# A nanobody against the resolvase N-terminal domain of Anaerobium acetethylicum

Target: MEEHVRICIYVRSNDRSSKLDTRLEELLEFAKQHSLKVTKCIVEIDEAGDISREGIKQLLRGLCDGEYEMILITSIDTITKCGKEIHSFLETVERYGKSLYSVGDGKKLTINSYSIS

Starting nanobody, numbered sequentially along the chain: QVQLQESGGGLVQAGGSLRLSCAASEHLSSKYVLGWFRQAPGKEREFVAAIRWKDGSTYYADSVKGRFTISRDNAKRTQYLQMSSLKPEDTAVYYCAARLSEEGIDNPDLYPYWGQGTQVTVSS

Here is the predicted structure of the unmutated complex.
């Protein structure tokens, strides 16, 4: 008997475009194919350069509260393009004992994976 | 990506009727499910009704079944919530929401797209 990993799907765009729905569908299909249980979906229209934005606060709050064990995103650029913010975000996820998975990179993102780039 | 705008809220006497509308700003593909949720002060958001855009299949919370009817107009990209036999307990802010899958249709956490809400007040 197999327990399904509980996840939050997070999608962000700078503007309202049909690519948001396409990206959300891709992440939903990925979750289905890998037997991941989606417990929350967050879509945010905002710029990538400020991890203090409401969508990130919501994402981290749910992660901290145990609503899900893993965040599923397309790439780290979804969260931020700023290197210091990437490191801070990954530290927080790891401090909570949770994980972040990038479909575009095909792997979990950790502080060590960021330092390579 | 869809933007949702509710309208039709207001004050109504108990036993009365009210029709809420939710207009989408852009194309609603057959993949969407549109829903209504409501939130009274100090309470969590509660599922009211949903409609699958593809075929018009409907889903209702037990508390409103038989009194509320959800419907759609594809040409106007609008869904409607017809509320009848209203009770003071129906007083809440009503939110339109949208999503791309059907698992957990009554779970607000699975709806990524939301309108701003419209107040419905039922006086006795």
């Amino acid at each position: 008997m197999e327990e399904h990993v509980r996840i939050c799907i997070y999608v962000r765009s700078n503007d309202r475009s049909s690519k948001l729905d396409t990206r959300l569908e891709e992440l939903l299909e990925f979750a289905k194919q890998h037997s991941l249980k989606v417990t929350k979906c967050i879509v945010e229209i905002d710029e990538a350069g400020d991890i203090s934005r409401e969508g990130i606060k919501q994402l981290l709050r749910g992660l901290c509260d145990g609503e899900y064990e893993m965040i599923l995103i397309t790439s780290i650029d979804t969260i931020t393009k700023c290197g210091k913010e990437i490191h801070s975000f990954l530290e927080t996820v790891e401090r909570y004992g949770k994980s972040l998975y990038s479909v575009g990179d095909g792997k979990k993102l950790t502080i060590n994976s960021y330092s390579i780039s | 990506q869809v933007q949702l705008q509710e309208s039709g809220g207001g004050l109504v006497q108990a036993g009365g009727s009210l029709r809420l509308s939710c207009a989408a700003s852009e194309h609603l593909s057959s993949k969407y499910v549109l829903g209504w949720f409501r939130q009274a002060p100090g309470k969590e958001r509660e599922f009211v009704a949903a409609i699958r855009w593809k075929d018009g299949s409907t889903y209702y919370a037990d508390s409103v079944k038989g009194r509320f009817t959800i419907s759609r107009d594809n040409a106007k990209r609008t869904q409607y919530l017809q509320m009848s036999s209203l009770k003071p307990e129906d007083t809440a802010v009503y939110y339109c929401a949208a999503r791309l899958s059907e698992e957990g249709i009554d779970n607000p956490d699975l709806y990524p797209y939301w309108g701003q809400g419209t107040q419905v007040t039922v006086s006795s």

All structures and effects on binding here are a model's predictions, plausible but not measured.

## CDR3 and its CDR1 neighbor at the target's strand and helix

The mutation L110Q greatly reduces predicted binding relative to the starting design, which is the first baseline. In CDR3, L110 lies against the target's V38, T39 and K40, where a loop runs into a strand. With glutamine there, the model finds no reliable binding position. A polar amide is probably a poor cover for the nonpolar parts of these residues.

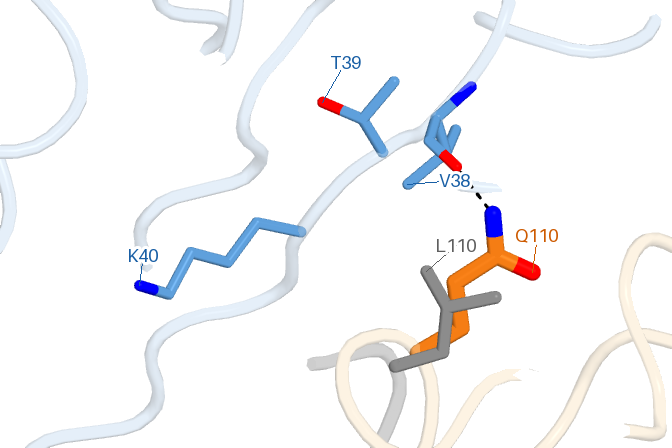
L110Q beside the target's V38, T39 and K40, with the old side chain in gray, the new one in orange and target residues in blue. Here and below, any dashes link polar atoms that lie close in one sampled model; the text goes by what most predictions agree on, which may be fewer bonds.

A mutant combining Y32N, L110N and Y113M also scores far below the baseline. The binder's Y32 in CDR1 and Y113 in CDR3 both hydrogen-bond to D21 on the target's helix, and Y113 also rests on the target's L24 and V43. The mutant gives up both rings and makes position 110 polar again. It has no dependable pose, and any of the mutations could be responsible.

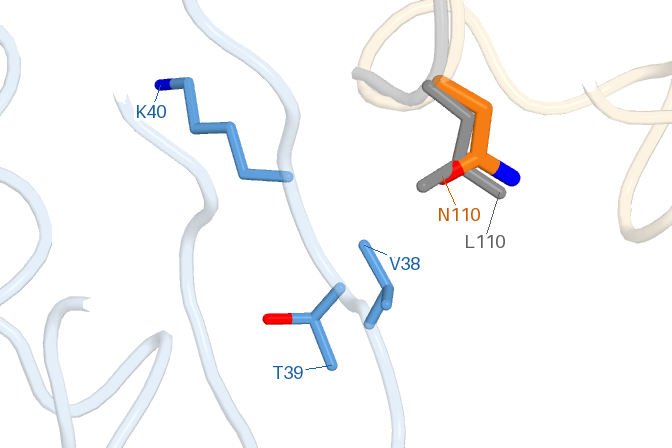
L110N, overlaid on the baseline pose, with the target's V38, T39 and K40.

L100V alone is predicted to be very harmful. This CDR3 leucine sits against D21, L24 and E25 of the target's helix, and the model cannot place the valine mutant with confidence. Valine is also nonpolar but is shorter and branches nearer the backbone, so it may fit less well among these particular neighbors.

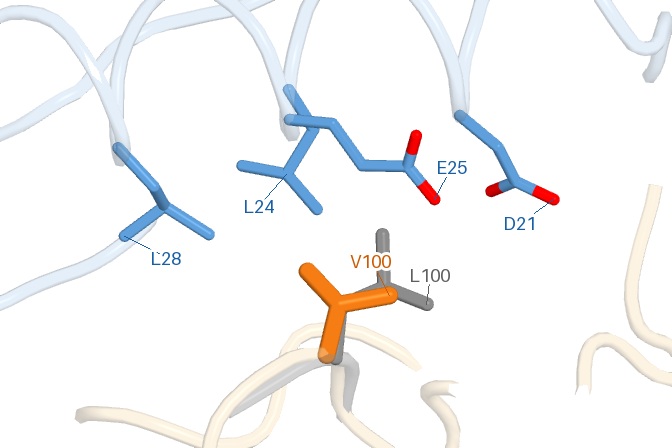
L100V with the target's D21, L24, E25 and L28.

With P112E, predicted binding drops sharply. The binder's P112 nestles against C41 and V43 on the target's strand, whereas the mutant has no clear docking position. Glutamate brings a charge to a hydrophobic patch and removes proline's restraint on CDR3, and either could be costly.

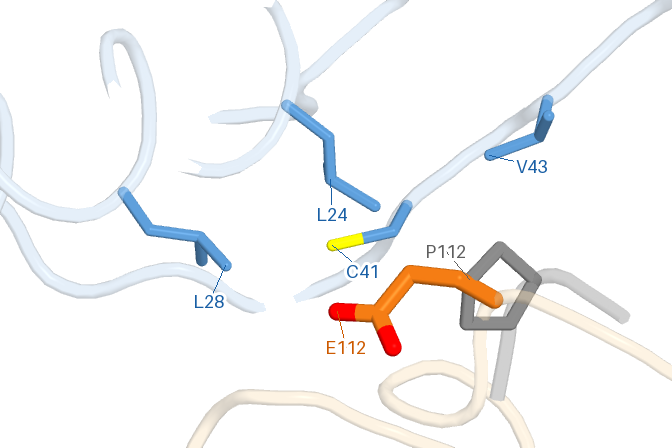
P112E with the target's L24, L28, C41 and V43.

Together, Y32F, L110M and P112R are predicted to bind much worse than the baseline. Phenylalanine lacks the hydroxyl that binder Y32 offers to target D21, methionine is a more flexible partner for target V38 to K40, and arginine puts a bulky charge where proline meets the strand. No trustworthy complex emerges, and the effects cannot be separated.

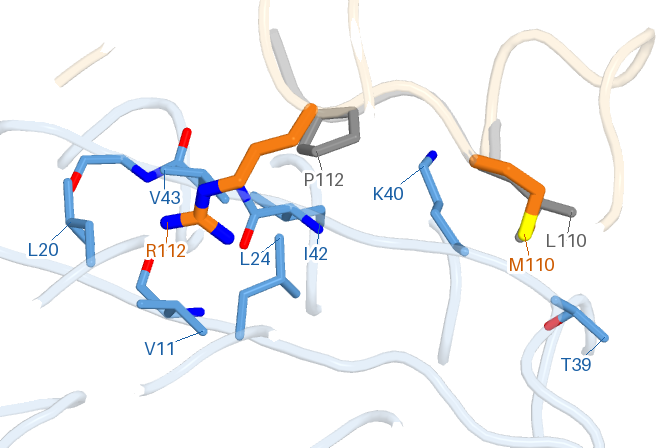
P112R and L110M, overlaid on the baseline pose, with target residues including T39, K40, I42 and V43.

Y113F on its own greatly reduces predicted binding. Phenylalanine keeps the ring that lies on the target's L24 and V43 but cannot hydrogen-bond to D21, and the pose becomes uncertain. Since only the hydroxyl is removed, that bond appears to be an important anchor.

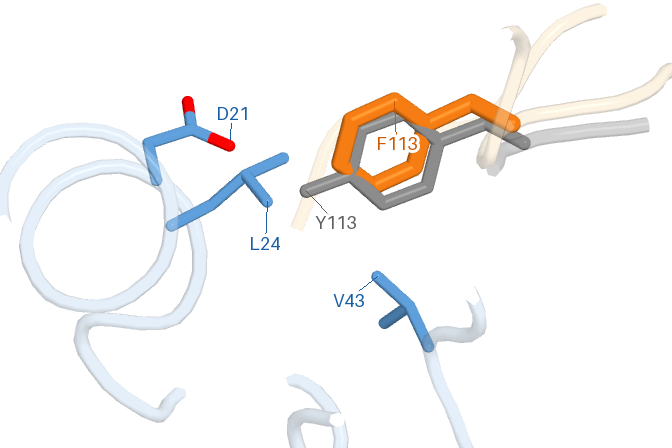
Y113F with the target's D21, L24 and V43.

## CDR3 near the target's K37 loop

The mutation G104E improves predicted binding. Glycine at this CDR3 position makes no lasting contact with the target, while glutamate reaches the target's K37 and forms a salt bridge. The gain plausibly comes from adding a complementary charge without displacing an existing anchor. This mutant becomes the baseline.

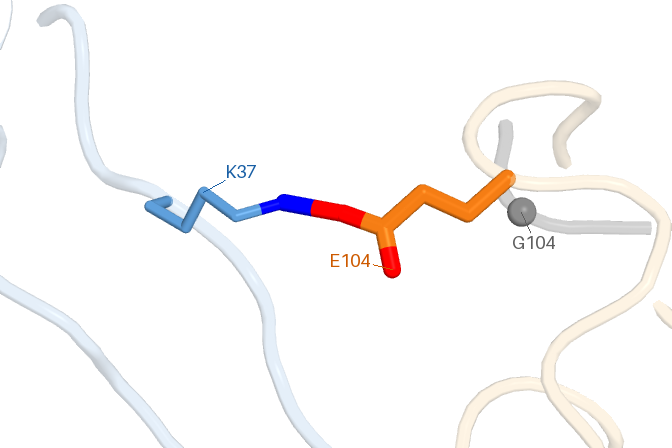
G104E with the target's K37.

## The target's acidic helix

K31Y, L100M and Y113K, made together, score far below the new baseline. The first removes the salt bridge between K31 in CDR1 and the target's E25, the second changes the side chain lying on the helix, and the third discards the tyrosine bonded to target D21. The model settles on no convincing pose. Losing Y113 is a reasonable suspect given Y113F, but it is not isolated here.

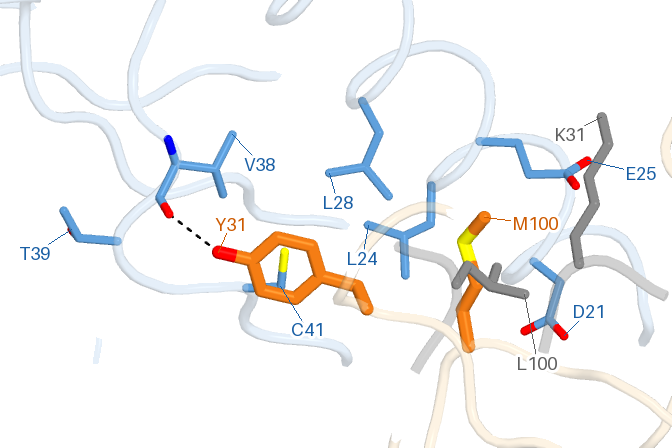
L100M and K31Y with target residues including D21, L24, E25 and L28.

The combination of L28Y, Y32R and L100V is predicted to bind better than the baseline. R32 replaces tyrosine's hydrogen bond to target D21 with a salt bridge, a natural match for this acidic surface. The binder's Y28 only grazes D21, where leucine had no consistent contact, and V100 touches the same target residues as L100: D21, L24 and E25.

Nearby, the binder's S29 now rests on D21 and bonds to it through its backbone, and binder E26 meets target R16, while a backbone bond between binder Q1 and target S17 is lost. No single mutation can take the credit. L100V is predicted to be harmful in the starting design, so its effect seems to depend on the surrounding sequence. All three mutations join G104E in the baseline.

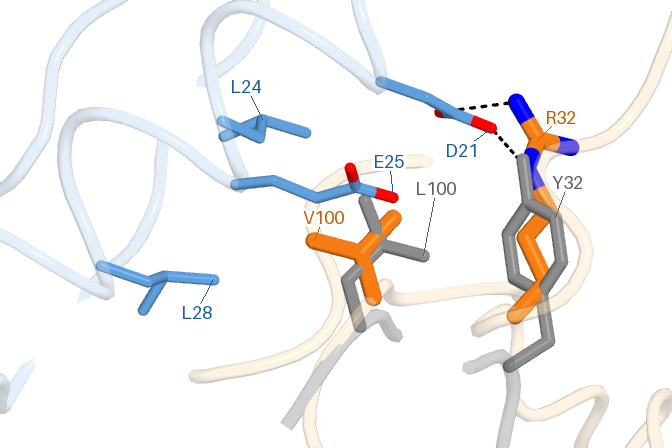
L100V and Y32R with the target's D21, L24, E25 and L28.

Predicted binding falls steeply with V100P. The valine's contacts with the target's D21, L24 and E25 give way to an unresolved pose. Proline is similar in size, but it restricts the backbone and lacks an amide hydrogen, so it may distort the start of CDR3.

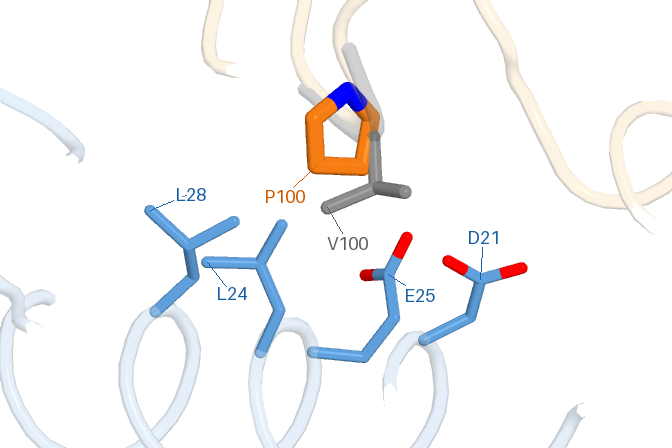
V100P with the target's D21, L24, E25 and L28.

## CDR1 and CDR3 across the helix and strand

Y28L, S29L and L110E are jointly predicted to be very harmful, and the mutant has no credible placement. The binder's Y28 has little contact to lose, but S29 hydrogen-bonds to the target's E25, which a leucine side chain cannot do. Glutamate at 110 puts a charge against target V38, T39 and K40. The result agrees with L110Q, although the CDR1 mutations may contribute.

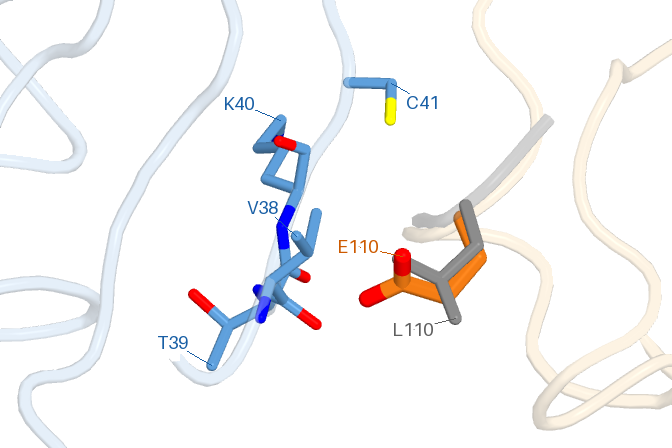
L110E, overlaid on the baseline pose, with the target's V38, T39, K40 and C41.

The mutant carrying E104S, D109M and Y113L scores far below the baseline. These CDR3 mutations remove the salt bridges from E104 to target K37 and from D109 to target K40, along with the Y113 hydrogen bond to target D21. The model can no longer dock the nanobody reliably, and the share of each loss is unknown.

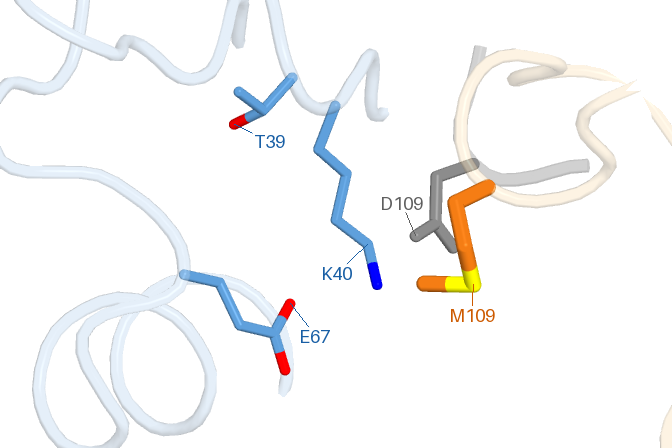
D109M, overlaid on the baseline pose, with the target's T39, K40 and E67.

Pairing Y28N with D109M greatly reduces predicted binding. Here the contacts can still be read: binder N28 lies against target D21, and binder M109 keeps the backbone bond to target C41 and touches K40 and E67, but cannot form the K40 salt bridge. Binder S29 also loses its hold on target D21, and Y113 leaves target L20, while S101 gains a contact with target L28. The added packing apparently does not repay these losses, though neither mutation is tested alone.

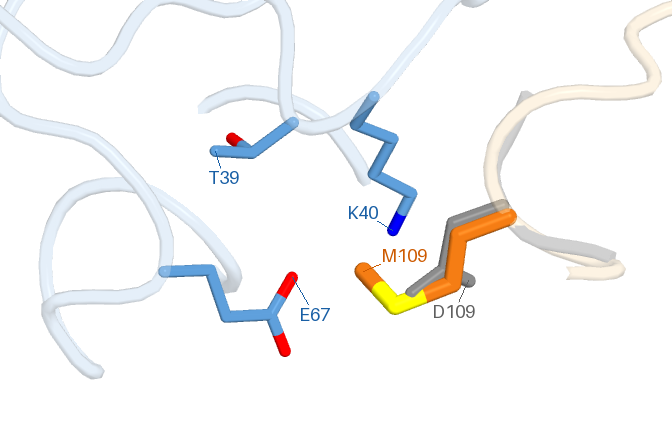
D109M with the target's T39, K40 and E67.

With V100P, L110V and Y113F combined, the nanobody is predicted to bind far worse. Valine shortens the side chain facing target V38 to K40, proline constrains the backbone beside the helix, and phenylalanine forfeits the hydrogen bond to target D21. The pose is again indeterminate. V100P and Y113F each lower predicted binding alone, so this says little about L110V.

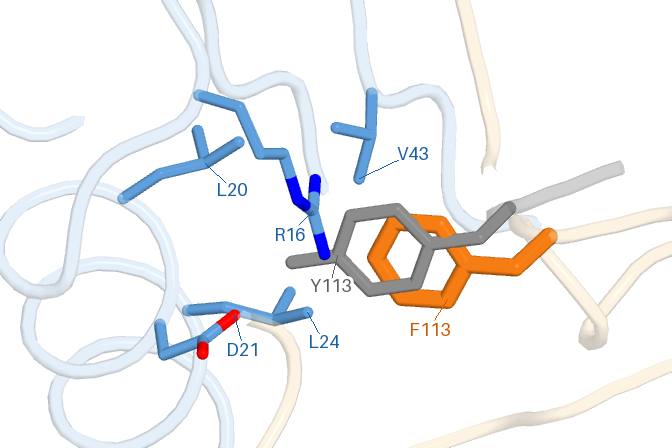
Y113F with the target's R16, L20, D21, L24 and V43.

## Loop positions outside the contact surface

L34M in CDR1 and E102D in CDR3 together improve predicted binding. Neither position touches the target consistently, before or after. Elsewhere, binder K31 regains its packing and salt bridge with target E25, and V100 reaches target L28. These conservative mutations may subtly reposition the loops, but their own contacts do not explain the gain. Both are kept.

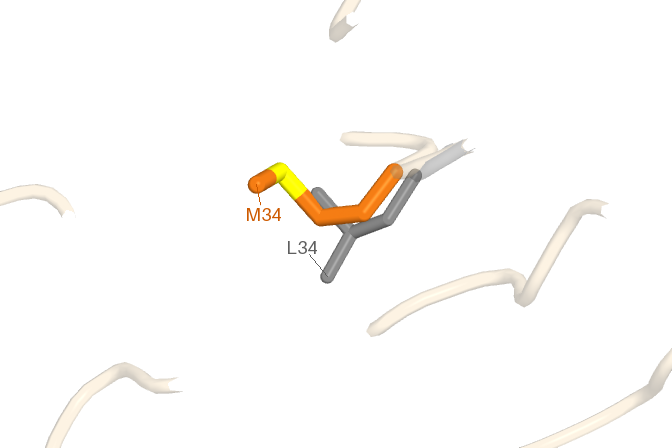
L34M, with no target residue close enough to be drawn.

## The whole interface

This last mutant is the best design overall. It carries L28Y, Y32R, L34M, L100V, E102D and G104E, has a confidently modelled interface, and is predicted to bind far better than the start.

Final nanobody: QVQLQESGGGLVQAGGSLRLSCAASEHYSSKRVMGWFRQAPGKEREFVAAIRWKDGSTYYADSVKGRFTISRDNAKRTQYLQMSSLKPEDTAVYYCAARVSDEEIDNPDLYPYWGQGTQVTVSS

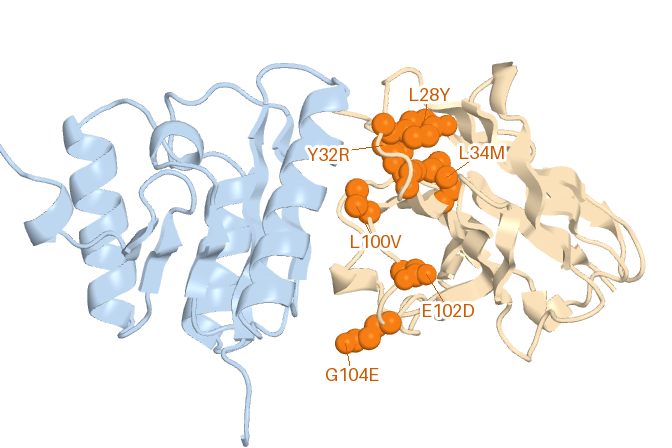
The final complex, with the target in pale blue, the binder in pale orange and side chains that differ from the start as orange spheres.

The predictions favor a hydrophobic center flanked by matching charges. In the center, they favor binder L110 on target V38 to K40, P112 on the C41 to V43 strand, and a branched nonpolar residue at 100 on the helix, with valine accepted only alongside other mutations. Position 113 calls for tyrosine, whose ring covers target L20, L24 and V43 while its hydroxyl bonds to D21.

Around that center, the best-scoring design meets the target's acidic D21 and E25 with basic R32 and K31 and small, polar S29. It meets the target's K37 and K40 with acidic E104 and D109, whose backbone also bonds to target C41. The predictions argue against polar or charged residues at binder positions 110 and 112, proline at 100, loss of the Y113 hydroxyl and, less certainly, trading the charge at 109 for hydrophobic bulk.